# Minibinder variants against a Crp/Fnr family regulator

The target is a Crp/Fnr family transcriptional regulator from Coriobacteriia.

Target sequence: MDPKLMQFIDAERFPAVFSTEELLSQGDLPVERRCYRKGDIIFQAGERHPFTYHVGSGIVRLYLSSPEGTMKTLFYHAAGTQFAFQGFKRDRMTRSTAVAVTDCELYAVDYADLIAFCDDHTEYYMAYIEYLFSIMNSQTEEIASLSFQTGLRRVAQLLYALTCDGNPEVPYSIDEVAEIVGAHRNTVSNAFSHLRKLGLLEKAPRPVRVRDVEGLRLFVGAADA

Starting binder: SDLRILLEYLAEFRDTLSYFILFAKSDNWDEIYELAVKIKNAESLEEAMERADALFEFKEERR

The two are predicted to dock like this:
């Protein structure tokens, strides 16, 4: 197992609705044990795939591909987690490819069987709703973080452009900066606070002044990298 | 049932947000965040579905 991959295992935050023991003990939910070797493809993007998977052992990588062929890892899934929720969708089409990163033991559940089970045990409908909602909350938080990082870069770039000639004053309000860079006011306010904490802006809120223009230039260069 | 419909929408939201996190251009983050928060804060299934249609249209426009 590549030690570098361990730092990217994020799926352990959201354990499966069923533990492996609970899953295997359900008399009215068919489960199929499937073994994969390292490098095996479990399913490919664009496939209508009728199974969801619980990880008994090993590590699975899910990734997305851009039209340009760039691949980006969505999640790594380790023991006690579940992946492949495309069967709840109307078209049942996976957008991701799943590959075994190690030798894996997986427990496959057909979506028709899972839905029939949930129809008879409505508490599991609620459990899956809560599970997916928790993931959506985490994704929303990640999007907020990415929005801030993008807005911070744009604000810093604007502030450097306005002050690189030697005049340290920024002649715009937060609202005006937000309009110029195409960000929400709160994103700009947070960017100013962040830059002040770094010592790049003067602490006084008005007028907004760049304290360290060279530091701001370096910050902008690092953010672009 | 309403629960099954909600599961269907949540699974599609998960896929959609995952796509935007990995591939969306930086100019879209505020809009995506606003749409996600509106869907999360819906008080009924009907309201969630109406708000979700905007996110699905946004995804289609950005492909």
């Amino acid at each position: 197992m590549d030690p570098k991959l361990m730092q990217f295992i994020d799926a352990e935050r959201f354990p499966a609705v069923f533990s492996t023991e609970e899953l295997l003990s359900q008399g009215d939910l068919p489960v199929e044990r499937r073994c994969y070797r390292k490098g095996d493809i479990i399913f490919q993007a664009g496939e209508r795939h009728p199974f969801t998977y619980h990880v008994g052992s090993g590590i699975v990588r899910l990734y997305l591909s851009s039209p340009e062929g760039t691949m980006k890892t969505l999640f790594y899934h380790a023991a006690g987690t579940q992946f492949a929720f495309q069967g709840f969708k109307r078209d049942r089409m996976t957008r991701s490819t799943a590959v075994a990163v190690t030798d894996c033991e997986l427990y496959a559940v057909d979506y028709a069987d899972l839905i029939a089970f949930c129809d008879d045990h409505t508490e599991y409908y609620m459990a899956y709703i809560e599970y997916l909602f928790s993931i959506m909350n985490s994704q929303t938080e990640e999007i907020a973080s990415l929005s801030f990082q993008t807005g911070l870069r744009r604000v810093a770039q604007l502030l450097y452009a306005l002050t690189c000639d030697g005049n340290p004053e920024v002649p715009y309000s937060i609202d005006e900066v937000a309009e110029i860079v195409g960000a929400h006011r709160n994103t700009v306010s947070n960017a100013f606070s962040h830059l002040r904490k770094l010592g790049l802006l003067e602490k006084a809120p008005r007028p907004v002044r760049v304290r360290d223009v060279e530091g701001l230039r370096l910050f902008v260069g690092a953010a672009d990298a | 049932s309403d629960l099954r419909i909600l599961l269907e929408y949540l699974a599609e939201f998960r896929d959609t947000l995952s796509y935007f996190i990995l591939f969306a251009k930086s100019d879209n983050w505020d809009e995506i965040y606003e749409l996600a928060v509106k869907i999360k804060n819906a008080e009924s299934l009907e309201e969630a579905m109406e708000r979700a249609d905007a996110l699905f249209e946004f995804k289609e426009e950005r492909r």

All structures and outcomes here are computed predictions, not laboratory measurements.

## Along the binder's first two helices

The first mutant combines Ser26Asp and Arg63Ser. Binder Ser26, early in helix 2, only grazes target Thr150 and Arg153, while the terminal Arg63 has no lasting contact. The pair scores above the start and becomes the best design so far. Asp26 rests on target Thr150, forms a salt bridge with Arg153 and makes a backbone hydrogen bond to Arg154. Ser63 stays free, so charge pairing is the likelier explanation, though neither swap is tested alone.

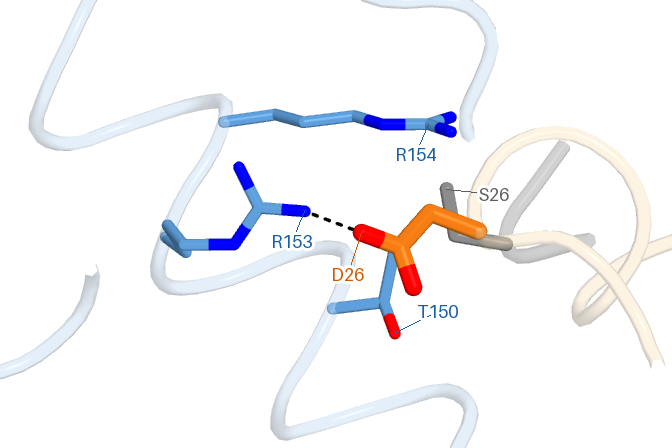
Ser26Asp beside target Thr150, Arg153 and Arg154, with the old side chain gray, the new one orange and the target's residues blue. Each close-up shows one of several predicted models, with close polar atoms joined by dashes; a bond that most other predictions lack is treated as absent in the text.

Arg4Lys and Arg14Val both alter helix 1. Arg4 touches target Tyr125 and lies near the like-charged Arg92; Arg14 meets target Ile135 and makes a backbone hydrogen bond to Gln139. The mutant ranks about level and is not kept. Lys4 touches target Ile115 and Tyr125, and Val14 retains the backbone bond, which should not require a particular side chain.

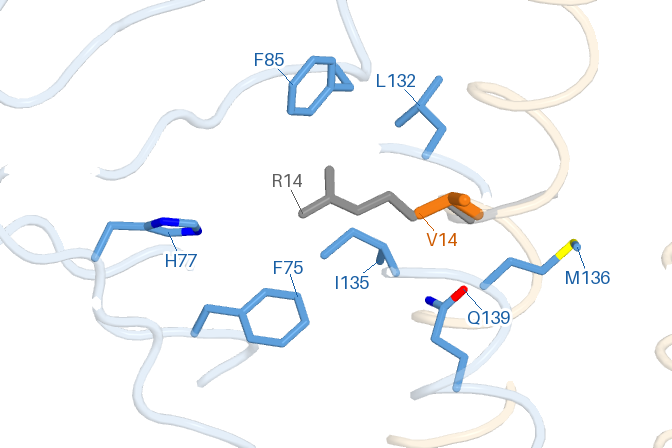
Arg14Val, with target residues including Ile135, Met136 and Gln139.

Tyr33Asp replaces a helix 2 ring lying against target Thr140, Ile143 and Ala144. Predicted affinity decreases, so tyrosine stays. Asp33 reaches target Ala144 and Ser147, and binder Ala36 picks up target Thr140. A short, charged side chain probably covers this largely nonpolar patch less well.

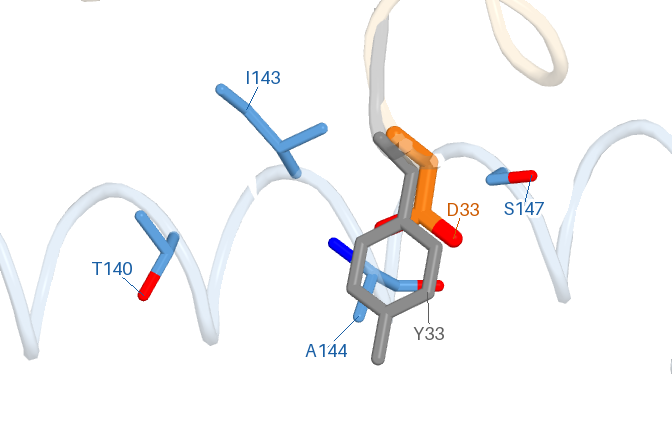
Tyr33Asp facing target Thr140, Ile143, Ala144 and Ser147.

Arg14Val returns alongside Asp30Glu. Arg14 sits on target Ile135, while Asp30, in helix 2, hydrogen-bonds to target Ser147 and the backbone of His184. The pair is predicted to be harmless but brings no gain, and is set aside. Glu30 keeps the bond to target His184, touches Ala183 and trades Ser147 for Thr187, apparently an even exchange. Val14 meets target Ile135 and Met136 with its backbone bond intact.

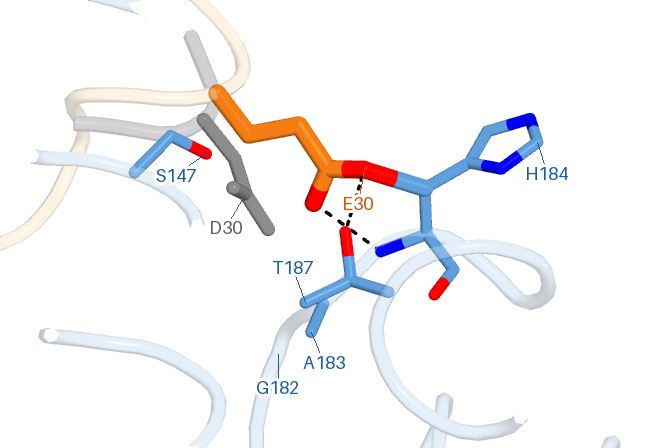
Asp30Glu among target Ser147, Gly182, Ala183, His184 and Thr187.

## Helix 1 and the surfaces it crosses

Next come Glu8Gln and Phe23Asp. Glu8 lies against target Lys89 and Arg90, forming a salt bridge with the latter, and Phe23 covers target Leu64, Ser65, Ser66 and Lys72. This mutant scores below the best design so far and is dropped. Gln8 keeps both neighbors without the salt bridge, whereas Asp23 finds no stable partner. Losing the ring from the target's strands is a plausible cause, although the two effects are not separated.

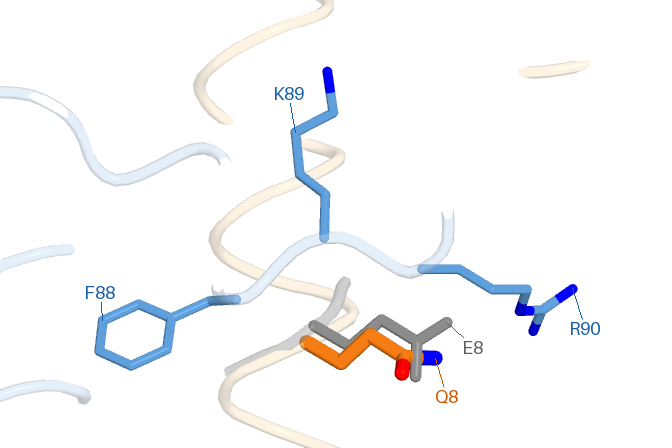
Glu8Gln near target Phe88, Lys89 and Arg90.

Glu8Ile is paired with Ile21Tyr. Glu8 has its salt bridge to target Arg90, and Ile21 nestles against target Gln139, Glu142 and Ile143. The predicted effect is strongly negative, and neither swap is kept. The binder cannot be placed reliably, leaving no new contacts to read. Tyrosine may be too bulky for its site, but a cost from Ile8 cannot be excluded.

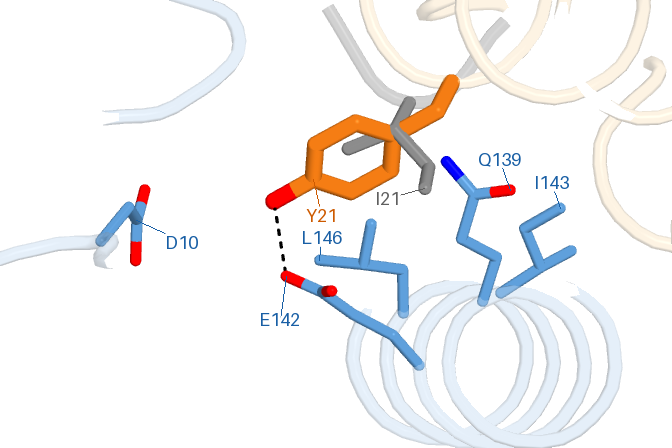
Ile21Tyr, with target residues including Gln139, Glu142, Ile143 and Leu146.

Leu10His changes a side chain that contacts target Ile129 and Leu132. The mutant ranks far lower and is discarded. No dependable bound arrangement emerges. Histidine's polar ring probably suits these aliphatic neighbors poorly, since their side chains offer it no hydrogen bonds.

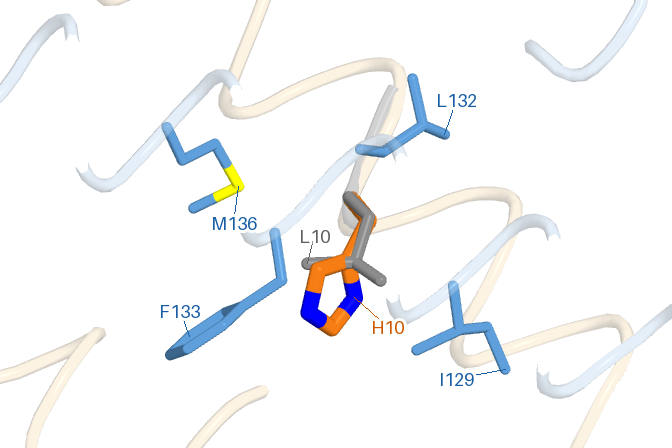
Leu10His beside target Ile129, Leu132, Phe133 and Met136.

Glu8Gly removes the side chain that touches target Lys89 and pairs with Arg90. Predicted affinity increases, making this the best design so far. Gly8 only brushes target Phe88 and Lys89, while binder Asp15 gains contact with target Arg95. The salt bridge is evidently dispensable in the prediction. The helix may settle more comfortably against this target loop without glutamate, though the contacts do not establish that.

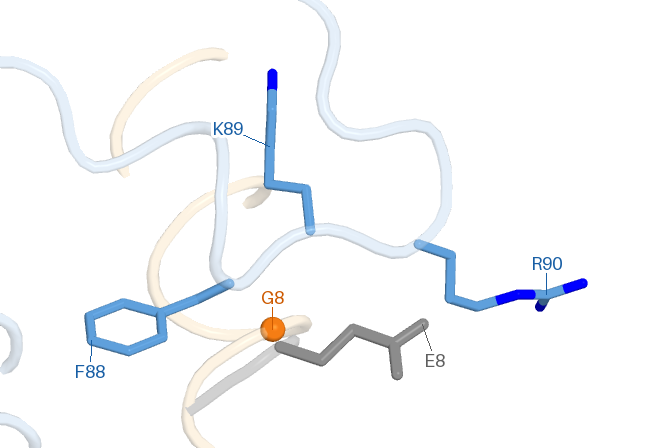
Glu8Gly next to target Phe88, Lys89 and Arg90.

## Helix 2 and its neighboring helices

Tyr33Asp is now tried with Gly8 in place. The tyrosine still covers target Thr140, Ile143 and Ala144. This mutant scores far below the best design so far and is rejected. Asp33 touches only target Ser147, binder Asp15 loses target Arg95, and binder Lys40 loses target Met136. Reduced nonpolar coverage may again be the cost in this background.

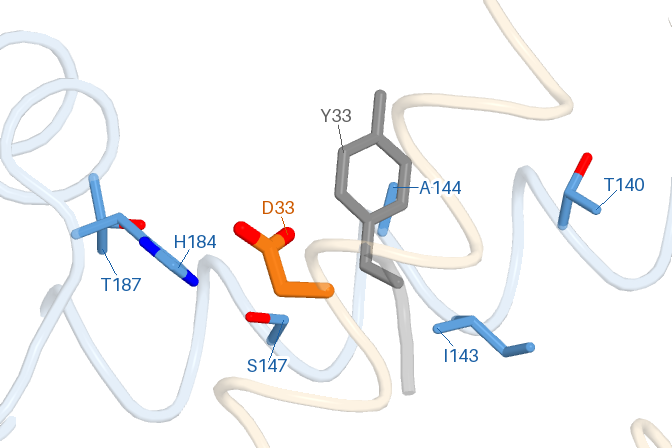
Tyr33Asp with target Thr140, Ile143, Ala144, Ser147, His184 and Thr187.

Ala48Phe enlarges a helix 3 residue that has no persistent contact with the target. The swap is predicted to be helpful and is carried forward. Phe48 also stays off the target, and binder Leu3 loses target Met126, so the contacts do not explain the gain. Better packing within the binder is one possibility.

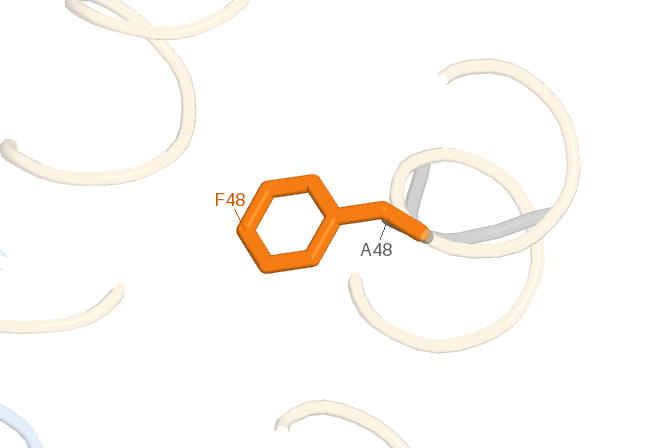
Ala48Phe, with no target residue near enough to be drawn.

Phe13Ile and Tyr33Asp are introduced together. Phe13, in helix 1, leans on target Met136, and Tyr33 on target Thr140, Ile143 and Ala144. The mutant ranks higher, and both swaps enter the best design so far. Ile13 keeps target Met136, while Asp33 touches only target Ser147. Binder Leu10 and Ala36 gain target Phe133 and Thr140 respectively; binder Arg14 loses a salt bridge to target Glu12, and binder Lys40 leaves target Met136.

Aspartate alone was unfavorable twice, so its surroundings seem to matter. The smaller Ile13 might let the helices reseat, but it is never tested alone, and Phe48 is also new since those mutants.

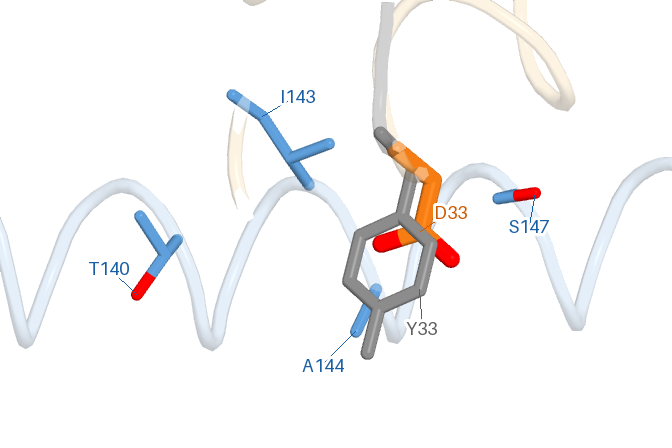
Tyr33Asp in the double mutant, beside target Thr140, Ile143, Ala144 and Ser147.

## Along the target's long helix

Leu7Tyr and Leu17Pro replace two helix 1 leucines. Leu7 sits among target Phe88, Tyr125, Tyr128 and Ile129, and Leu17 against target Gln139 and Ile143. Predicted affinity decreases sharply, so both leucines stay. The modelled complex is too uncertain to assign contacts. Proline could distort the helix by removing a backbone hydrogen bond, and tyrosine could crowd the aromatic pocket; either might suffice.

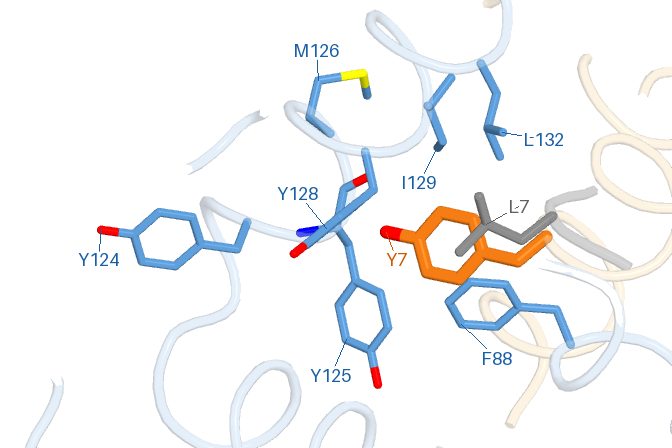
Leu7Tyr amid target residues including Phe88, Tyr125, Tyr128 and Ile129.

Asp26Pro comes with Lys59Gly. By now Asp26 contacts only target Thr150, and Lys59, in helix 3, lies near the similarly charged target Arg95. The predicted effect is neutral, and the pair is not adopted. Pro26 skims target Thr150, Arg153 and Arg154, while Gly59 makes no regular contact. Proline is often tolerated at the start of a helix, and relief of charge repulsion may offset any small loss.

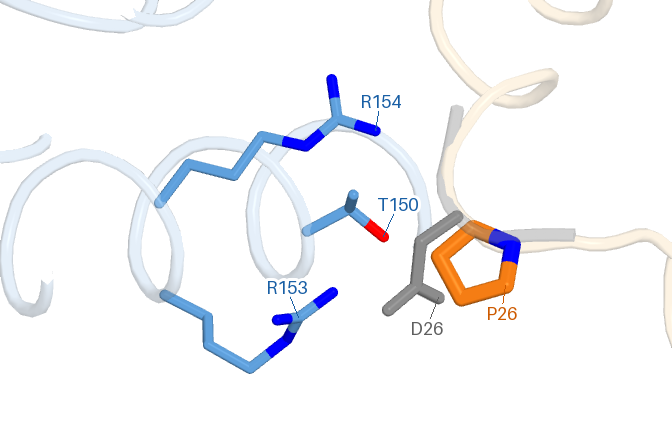
Asp26Pro near target Thr150, Arg153 and Arg154.

Ser18Asp and Trp29Leu alter helices 1 and 2. Ser18 touches target Leu74 and hydrogen-bonds to Gln139; Trp29 spans target Ile143, Leu146, Ser147 and Thr150. The mutant scores about the same, leaving the best design so far unchanged. Asp18 preserves both of serine's interactions, and Leu29 loses only target Ile143. A medium-sized hydrophobic side chain seems to cover enough of this patch.

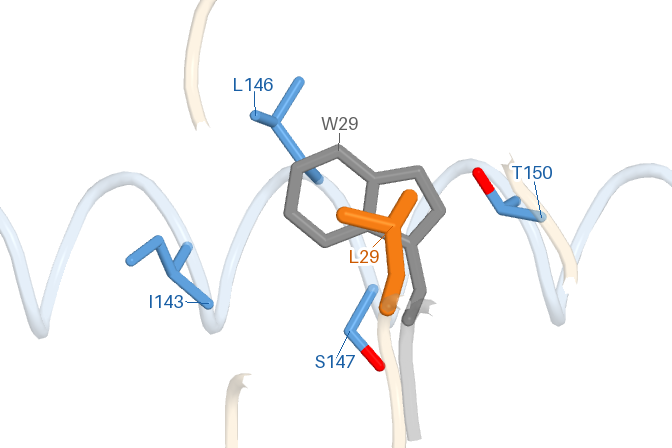
Trp29Leu against target Ile143, Leu146, Ser147 and Thr150.

Arg4Lys is next combined with Arg14Gln. Arg4 now touches target Ile115, while Arg14 contacts target Phe85 and Ile135 and has its backbone bond to Gln139. Predicted affinity holds steady, and the arginines remain. Lys4 keeps its neighbor, and Gln14 gives up only target Phe85. As with valine, this suggests that position 14 does not need a positive charge.

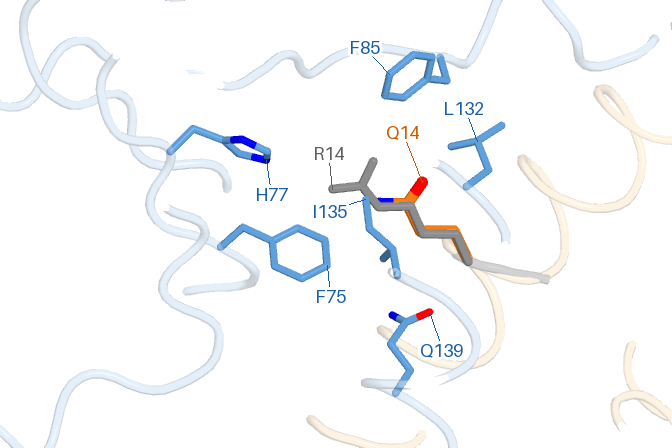
Arg14Gln, with target residues including Phe85, Ile135 and Gln139.

Trp29Gly removes the ring system spread over target Ile143, Leu146, Ser147 and Thr150. The swap is predicted to be very harmful and is not retained. The binder no longer has a well-defined position on the target. Unlike leucine, glycine offers no side chain to cover the patch, and its flexibility may also loosen helix 2.

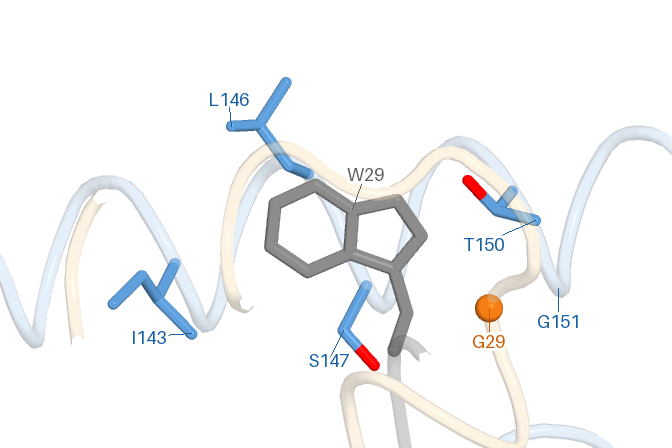
Trp29Gly overlaid on the earlier design's pose, with target Ile143, Leu146, Ser147, Thr150 and Gly151.

## The whole interface

The best design overall carries Glu8Gly, Phe13Ile, Ser26Asp, Tyr33Asp, Ala48Phe and Arg63Ser. It ranks far higher than the start, and its interface is predicted with confidence.

Final binder: SDLRILLGYLAEIRDTLSYFILFAKDDNWDEIDELAVKIKNAESLEEFMERADALFEFKEERS

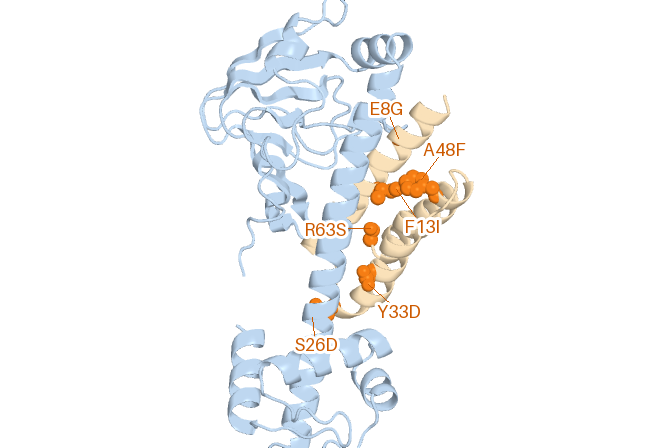
The final complex, with the target pale blue, the binder pale orange and side chains that differ from the start as orange spheres.

The predictions favor a hydrophobic face along the target helix from Tyr125 to Ser147. The clearest needs on the binder are a nonpolar residue such as leucine at position 10 and a substantial hydrophobic side chain at 29. Paired swaps also support keeping aliphatic Leu7, Leu17 and Ile21, plus aromatic Phe23 over the target's strands.

Around that face, the predictions accept serine or aspartate at binder position 18 to bond with target Gln139, and either acidic residue at 30 for the backbone of target His184. Binder positions 4, 14 and 26 tolerate some variation. Glycine is favored over glutamate at 8 and phenylalanine over alanine at 48, while Asp33 appears in a higher-ranking design only alongside Ile13 and Phe48.

The predictions argue against making the main hydrophobic contacts polar or stripping them to glycine. With less certainty, they also disfavor tyrosine at binder positions 7 and 21, and proline within helix 1.